The target is a Type II toxin-antitoxin system RelE/ParE family toxin from Bacteroidales: MAMQIKWSKRAIHTLDKVLAFGMELFGAHHSILFYNKIKAYEPLLASNPYMGKIEPLLINRKGHEYRSLVIHEHFKLIYYIDLSQNILYIVDLWDTRREPSRLIVTTQK

The starting binder is this nanobody, numbered sequentially along its chain: QLQLVESGGGLVQAGGSMRLSCAASRNVFFYVTGWHRQAPGKQRELVAKIEMDRTDYADSVKGRFTISRDNTKNTVYLQMNSLKVEDTAVYYCAARNLWSSELYWGQGTQVTVSS

Computed backbone of the complex, before any changes:
Amino acid sequence: MAMQIKWSKRAIHTLDKVLAFGMELFGAHHSILFYNKIKAYEPLLASNPYMGKIEPLLINRKGHEYRSLVIHEHFKLIYYIDLSQNILYIVDLWDTRREPSRLIVTTQK
Amino acid sequence: QLQLVESGGGLVQAGGSMRLSCAASRNVFFYVTGWHRQAPGKQRELVAKIEMDRTDYADSVKGRFTISRDNTKNTVYLQMNSLKVEDTAVYYCAARNLWSSELYWGQGTQVTVSS
Repeated sequence: MAMQIKWSKRAIHTLDKVLAFGMELFGAHHSILFYNKIKAYEPLLASNPYMGKIEPLLINRKGHEYRSLVIHEHFKLIYYIDLSQNILYIVDLWDTRREPSRLIVTTQK
Repeated sequence: QLQLVESGGGLVQAGGSMRLSCAASRNVFFYVTGWHRQAPGKQRELVAKIEMDRTDYADSVKGRFTISRDNTKNTVYLQMNSLKVEDTAVYYCAARNLWSSELYWGQGTQVTVSS
């Protein structure tokens, strides 16, 4: 029933950087809270894969229907669904304060 | 990628102490990091690991070894006390990101405990 969650290498790298920068700027407790928030969203997303909206900035991207889910004031998850394998692929953790055109570039195949 | 460099190994008498260091190329707080060891002719075994604030130890080293991490130096330590000859091995630092199955290894450092 629930989908398997898989993170792309790019998404993992981005998460690693976000957590490390959060520790440097605001301390370990800040990054632990962010980590725990993401871990809480994983089972919700696995059980409700369509809860994120179709991502307007990627609507013309061929190959996949990209969706996004806001999980924090400044971050959203970018993902797509593979129904045949029952896998949800998280492909980016996007900082919503960045130029929207950067999202198109960073999610190119 | 993540690079890990061990230091601190060498020769020590049984009953002595030694501290190993593993310098990481980036922050590893959100990695499962730790120490494995491999004695001649044996398989590599986990010695100790640390994940955020949680630590875990092999039964053979509990009470004698302590793993710790200094996040400002991106360094993980293994304090080894009450060393025994059977602790003789090459010690490897290892790390795995919490969202990945990919395991990064250091080059290893020799620890030799003489009686």

All structures, gains and losses described here are computed estimates, not measurements.

The first mutant combines R26Y and F30W in the binder's CDR1. R26 forms a salt bridge with target D16, while F30 rests against target L19, S31, I32 and Y35. Predicted binding is far weaker than for the starting design, which remains the incumbent. The mutant cannot be placed reliably on the target. Losing the charge pair could be responsible, as could crowding by the larger ring.

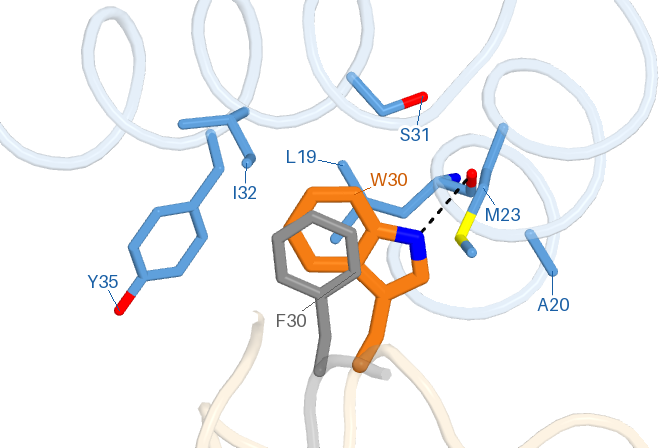
F30W with the old side chain in gray, the new one in orange, and target residues including L19, I32 and Y35 in blue. Throughout, dashed lines are the polar contacts of just the one model drawn; the text follows the consensus of the predictions, so the two can differ.

F30K puts lysine in place of that same phenylalanine, amid target L19, S31, I32 and Y35. Predicted affinity falls sharply. There is no trustworthy model of the new contacts, but burying a charge on this mostly nonpolar helical surface is probably costly.

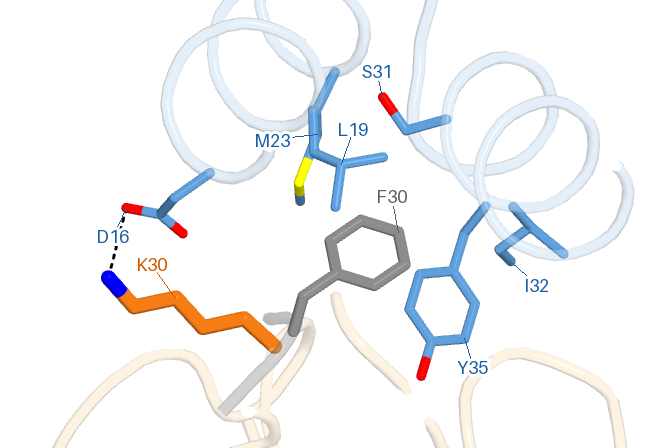
F30K beside target D16, L19, I32 and Y35.

Next, F30Y adds a hydroxyl to the ring on that patch, and S100H replaces a CDR3 serine that only grazes target I12. The result is a large predicted loss, with the binding geometry unresolved. The hydroxyl may lack a hydrogen-bond partner, or histidine may fit poorly; the pair cannot separate these effects.

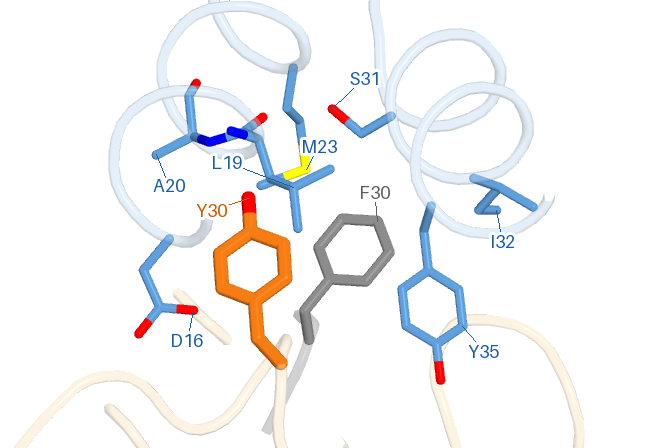
F30Y with target L19, S31, I32 and Y35.

N97V and S100W both alter CDR3 near target I12, which N97 leans on and S100 brushes. This mutant ranks lower than the incumbent, and its contacts are uncertain. Simply adding hydrophobic side chains around an isoleucine seems insufficient, perhaps because the loop cannot accommodate their shapes.

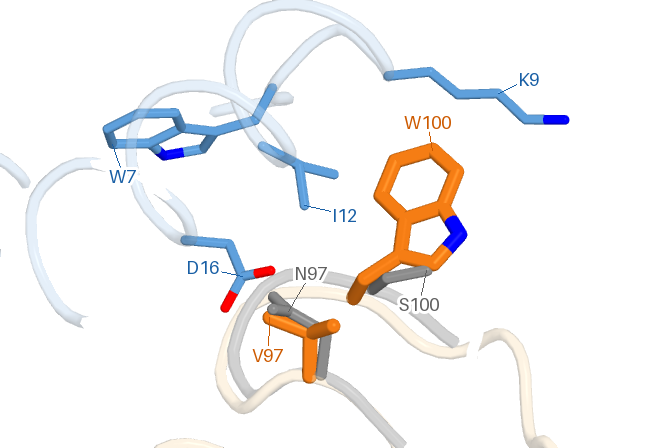
N97V and S100W near target W7, K9, I12 and D16.

Back in CDR1, N27G comes with F29H. N27 lightly touches target A20 and M23, and F29 lies against target M23 and I32. Together they are expected to reduce affinity greatly. No dependable complex emerges. Glycine could loosen the loop, and histidine is a more polar partner for methionine and isoleucine.

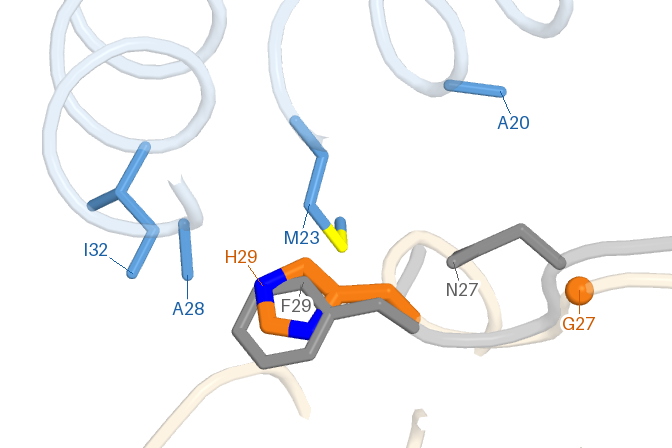
N27G and F29H with target A20, M23, A28 and I32.

F30G and Y31T remove adjacent rings: F30 from the patch around target L19 and Y35, and Y31 from target D16, which it contacts and hydrogen-bonds to. Predicted binding is much weaker. The new arrangement is unclear, though glycine would presumably leave the patch uncovered. Threonine's share of the loss is unknown.

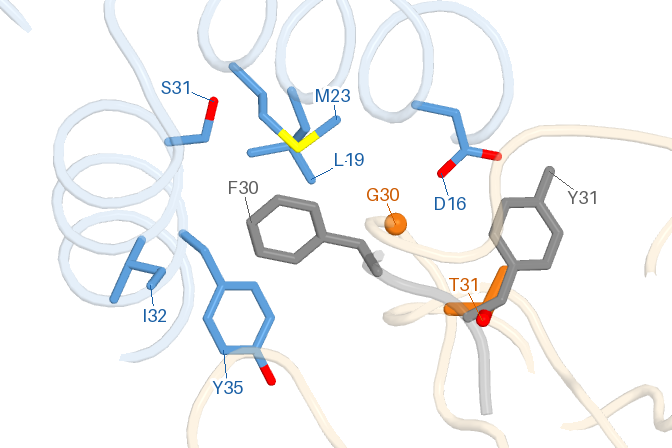
F30G and Y31T facing target D16, L19, I32 and Y35.

F29L alone trades the ring against target M23 and I32 for a smaller, branched side chain. Predicted affinity falls. With no reliable placement to inspect, one guess is that leucine keeps the nonpolar character but covers less surface in this setting.

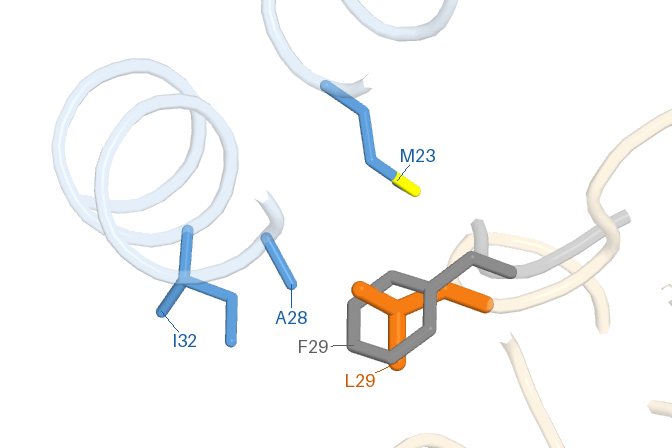
F29L next to target M23, A28 and I32.

F30W now appears by itself, enlarging the ring that meets target L19, S31, I32 and Y35. It ranks far lower, and the complex is poorly defined. Tryptophan here is therefore enough for a large predicted loss even with binder R26 intact, possibly because the site is too tight for an indole.

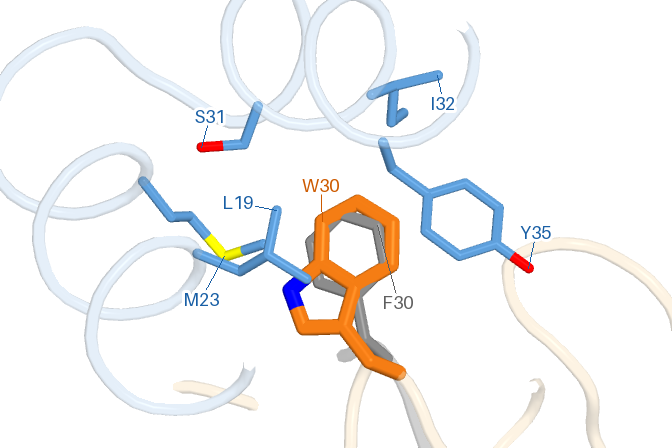
F30W among target L19, M23, S31, I32 and Y35.

N27W and F29W introduce tryptophans where asparagine skims target A20 and M23 and phenylalanine contacts target M23 and I32. Predicted affinity drops steeply. Neither new ring can be located with confidence, but so much bulk may keep CDR1 from settling against the helices.

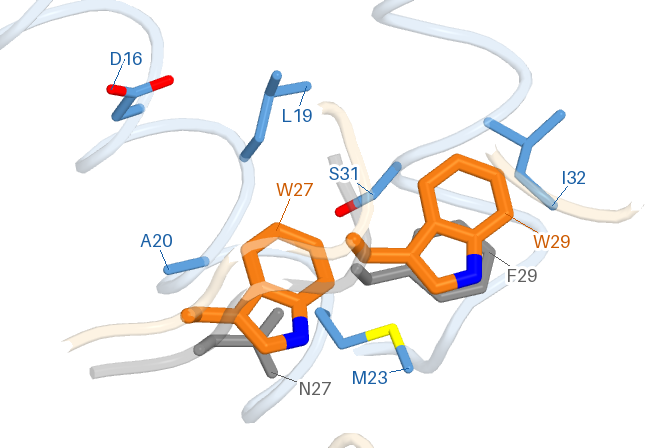
N27W and F29W with target L19, A20, M23 and I32.

W99K changes the CDR3 tryptophan that touches target W7, I12, L15, L19, Y35 and K39 and hydrogen-bonds to target E42. The predicted loss is large, and no convincing binding mode remains. Lysine could in principle pair with the glutamate, but a thin, charged chain is unlikely to replace the indole's broad nonpolar face.

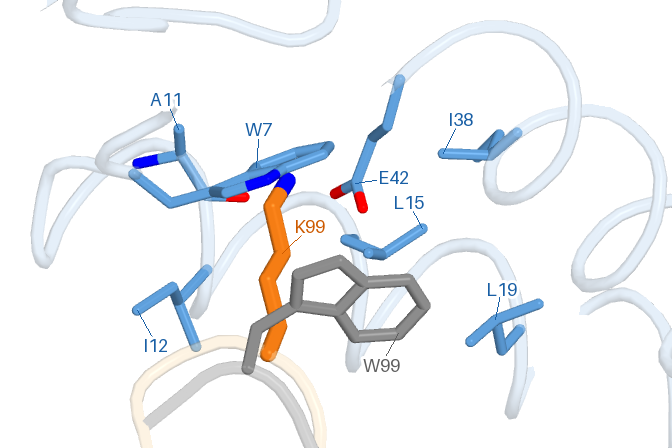
W99K laid onto the earlier design's pose, with target W7, I12, L15, L19 and E42.

N27I is paired with F30Y, changing the light contact with target A20 and M23 as well as the ring beside target L19 and Y35. Predicted binding is weaker, with the contacts again undetermined. The loss is milder than for F30Y with S100H, so the accompanying mutation seems to matter, although tyrosine's own effect is not isolated.

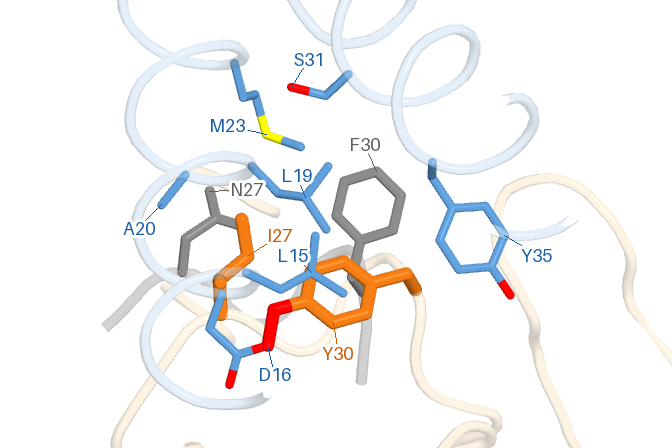
N27I and F30Y near target L19, A20, M23 and Y35.

L103Y replaces a CDR3 leucine that has no persistent contact with the target. Predicted affinity rises, and this mutant becomes the incumbent. The tyrosine makes no lasting contact either, so the interface does not explain the gain. An influence on loop conformation is one possibility.

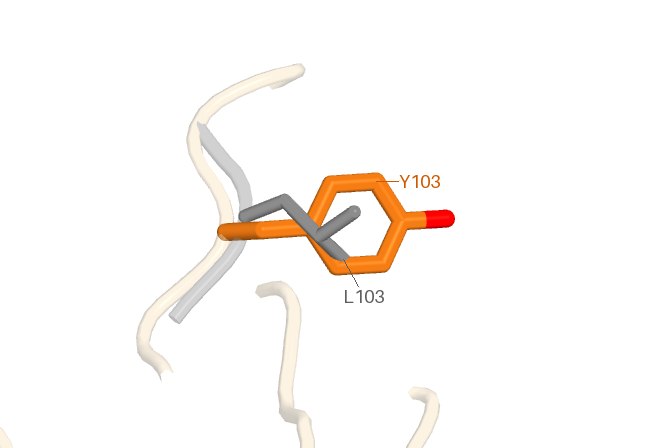
L103Y, with no target residue close enough to be drawn.

With L103Y carried forward, F29L again replaces the ring on target M23 and I32. It ranks lower than the new incumbent. This time leucine is modelled against both of those residues, which suggests that keeping the same partners does not guarantee an equally good fit.

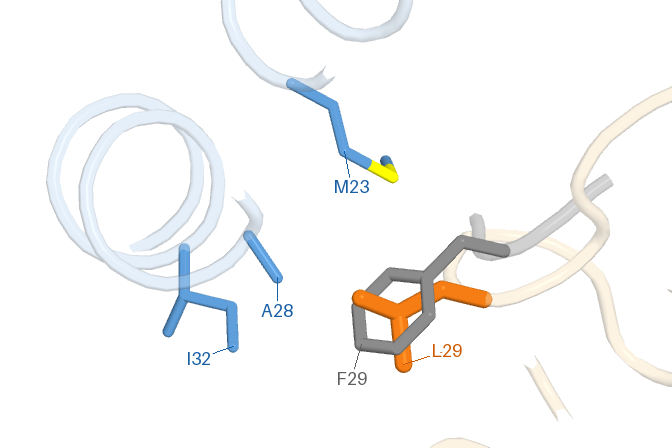
F29L in the L103Y background, with target M23, A28 and I32.

F29I puts leucine's isomer in place of the phenylalanine contacting target M23 and I32. Predicted binding is far weaker, and the mutant has no well-defined position on the target. Isoleucine branches closer to the backbone than leucine does, which may strain the loop or misdirect its nonpolar surface.

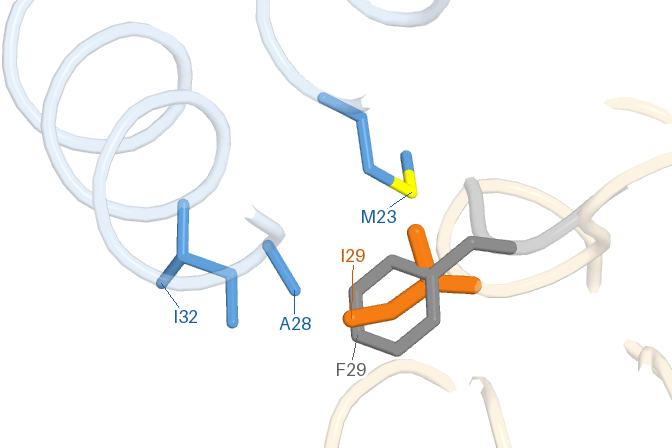
F29I beside target M23, A28 and I32.

S100A removes the hydroxyl from the serine at the edge of target I12. The mutation is expected to enhance affinity and joins L103Y in the incumbent. Alanine's contact with I12 is just as marginal, so added packing is no explanation. A small nonpolar group may be easier to shield from water here, or may favor the loop shape around binder W99.

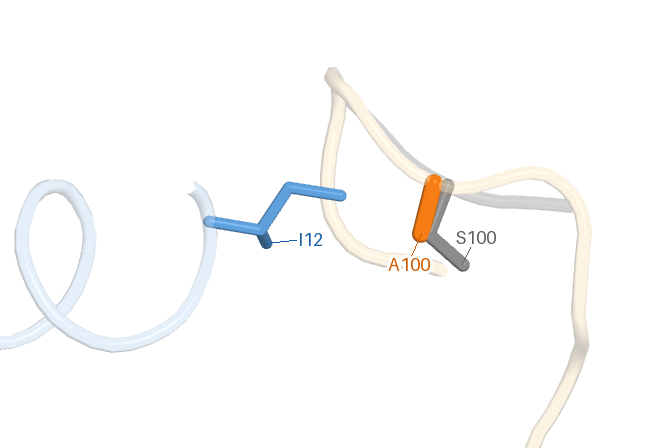
S100A next to target I12.

On that background, F29L is combined with Y31F. F29 sits against target M23 and I32, while Y31 contacts target D16 and donates a hydrogen bond to it. The pair gives a predicted gain, and both mutations are kept. L29 retains both partners, F31 loses the hydrogen bond and only brushes D16, and binder framework residue N71 loses its contact with target M23. These contacts do not account for the gain. Since F29L alone ranks lower in earlier backgrounds, Y31F may outweigh its cost, or the altered loops may seat leucine differently. Y31F is never tested alone.

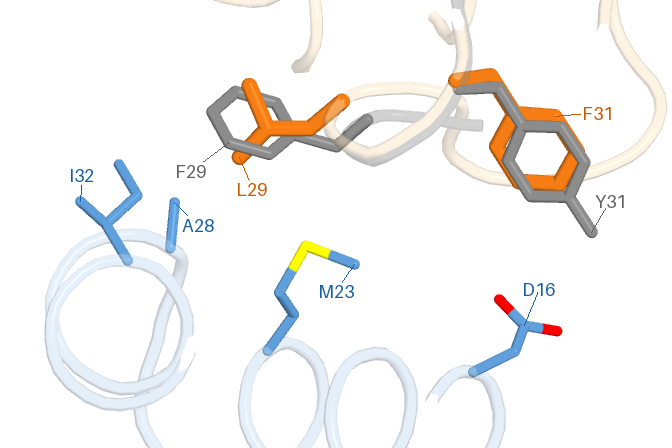
F29L and Y31F with target D16, M23, A28 and I32.

The best design overall carries F29L, Y31F, S100A and L103Y, ranks far higher than the start, and has a confidently predicted interface: QLQLVESGGGLVQAGGSMRLSCAASRNVLFFVTGWHRQAPGKQRELVAKIEMDRTDYADSVKGRFTISRDNTKNTVYLQMNSLKVEDTAVYYCAARNLWASEYYWGQGTQVTVSS

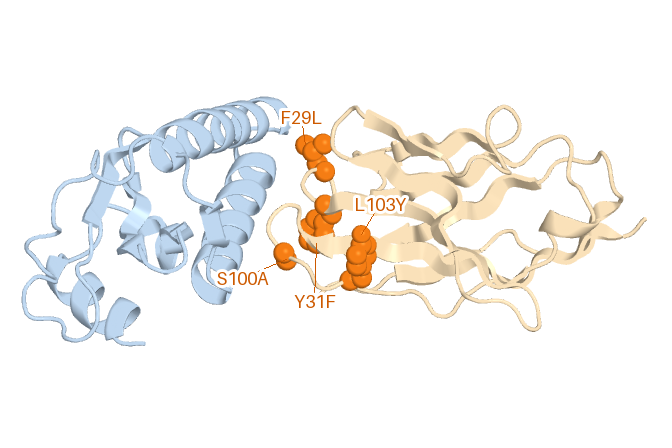
The final complex, with the target in pale blue, the binder in pale orange, and side chains that differ from the start as orange spheres.

For this target, the predictions favor covering a largely nonpolar helical surface with two aromatic anchors, binder F30 and W99. In the final model, F30 contacts target L19, M23, S31, I32 and Y35. W99 lies against target W7, I12, L15, L19, Y35 and I38 and hydrogen-bonds to target E42. Lysine at either anchor brings a large predicted loss, as does tryptophan at position 30, and every mutant that replaces F30 ranks lower.

Around the anchors, the favored design keeps binder R26 paired with target D16, binder N27 against target M23, binder N97 against target I12, and binder M52 and L98 against target Y35, though none of these is tested individually. Binder position 29 suits a nonpolar side chain reaching target M23 and I32: phenylalanine, or leucine when accompanied by Y31F, S100A and L103Y. Isoleucine is disfavored there, as are the pairs containing histidine or tryptophan.

At the binder's periphery, the predictions prefer a small alanine at 100 and tyrosine at 103, and the hydrogen bond from position 31 appears dispensable in the final combination. They argue against burying charge or crowding the interface with bigger rings, and for judging each mutation alongside its neighbors.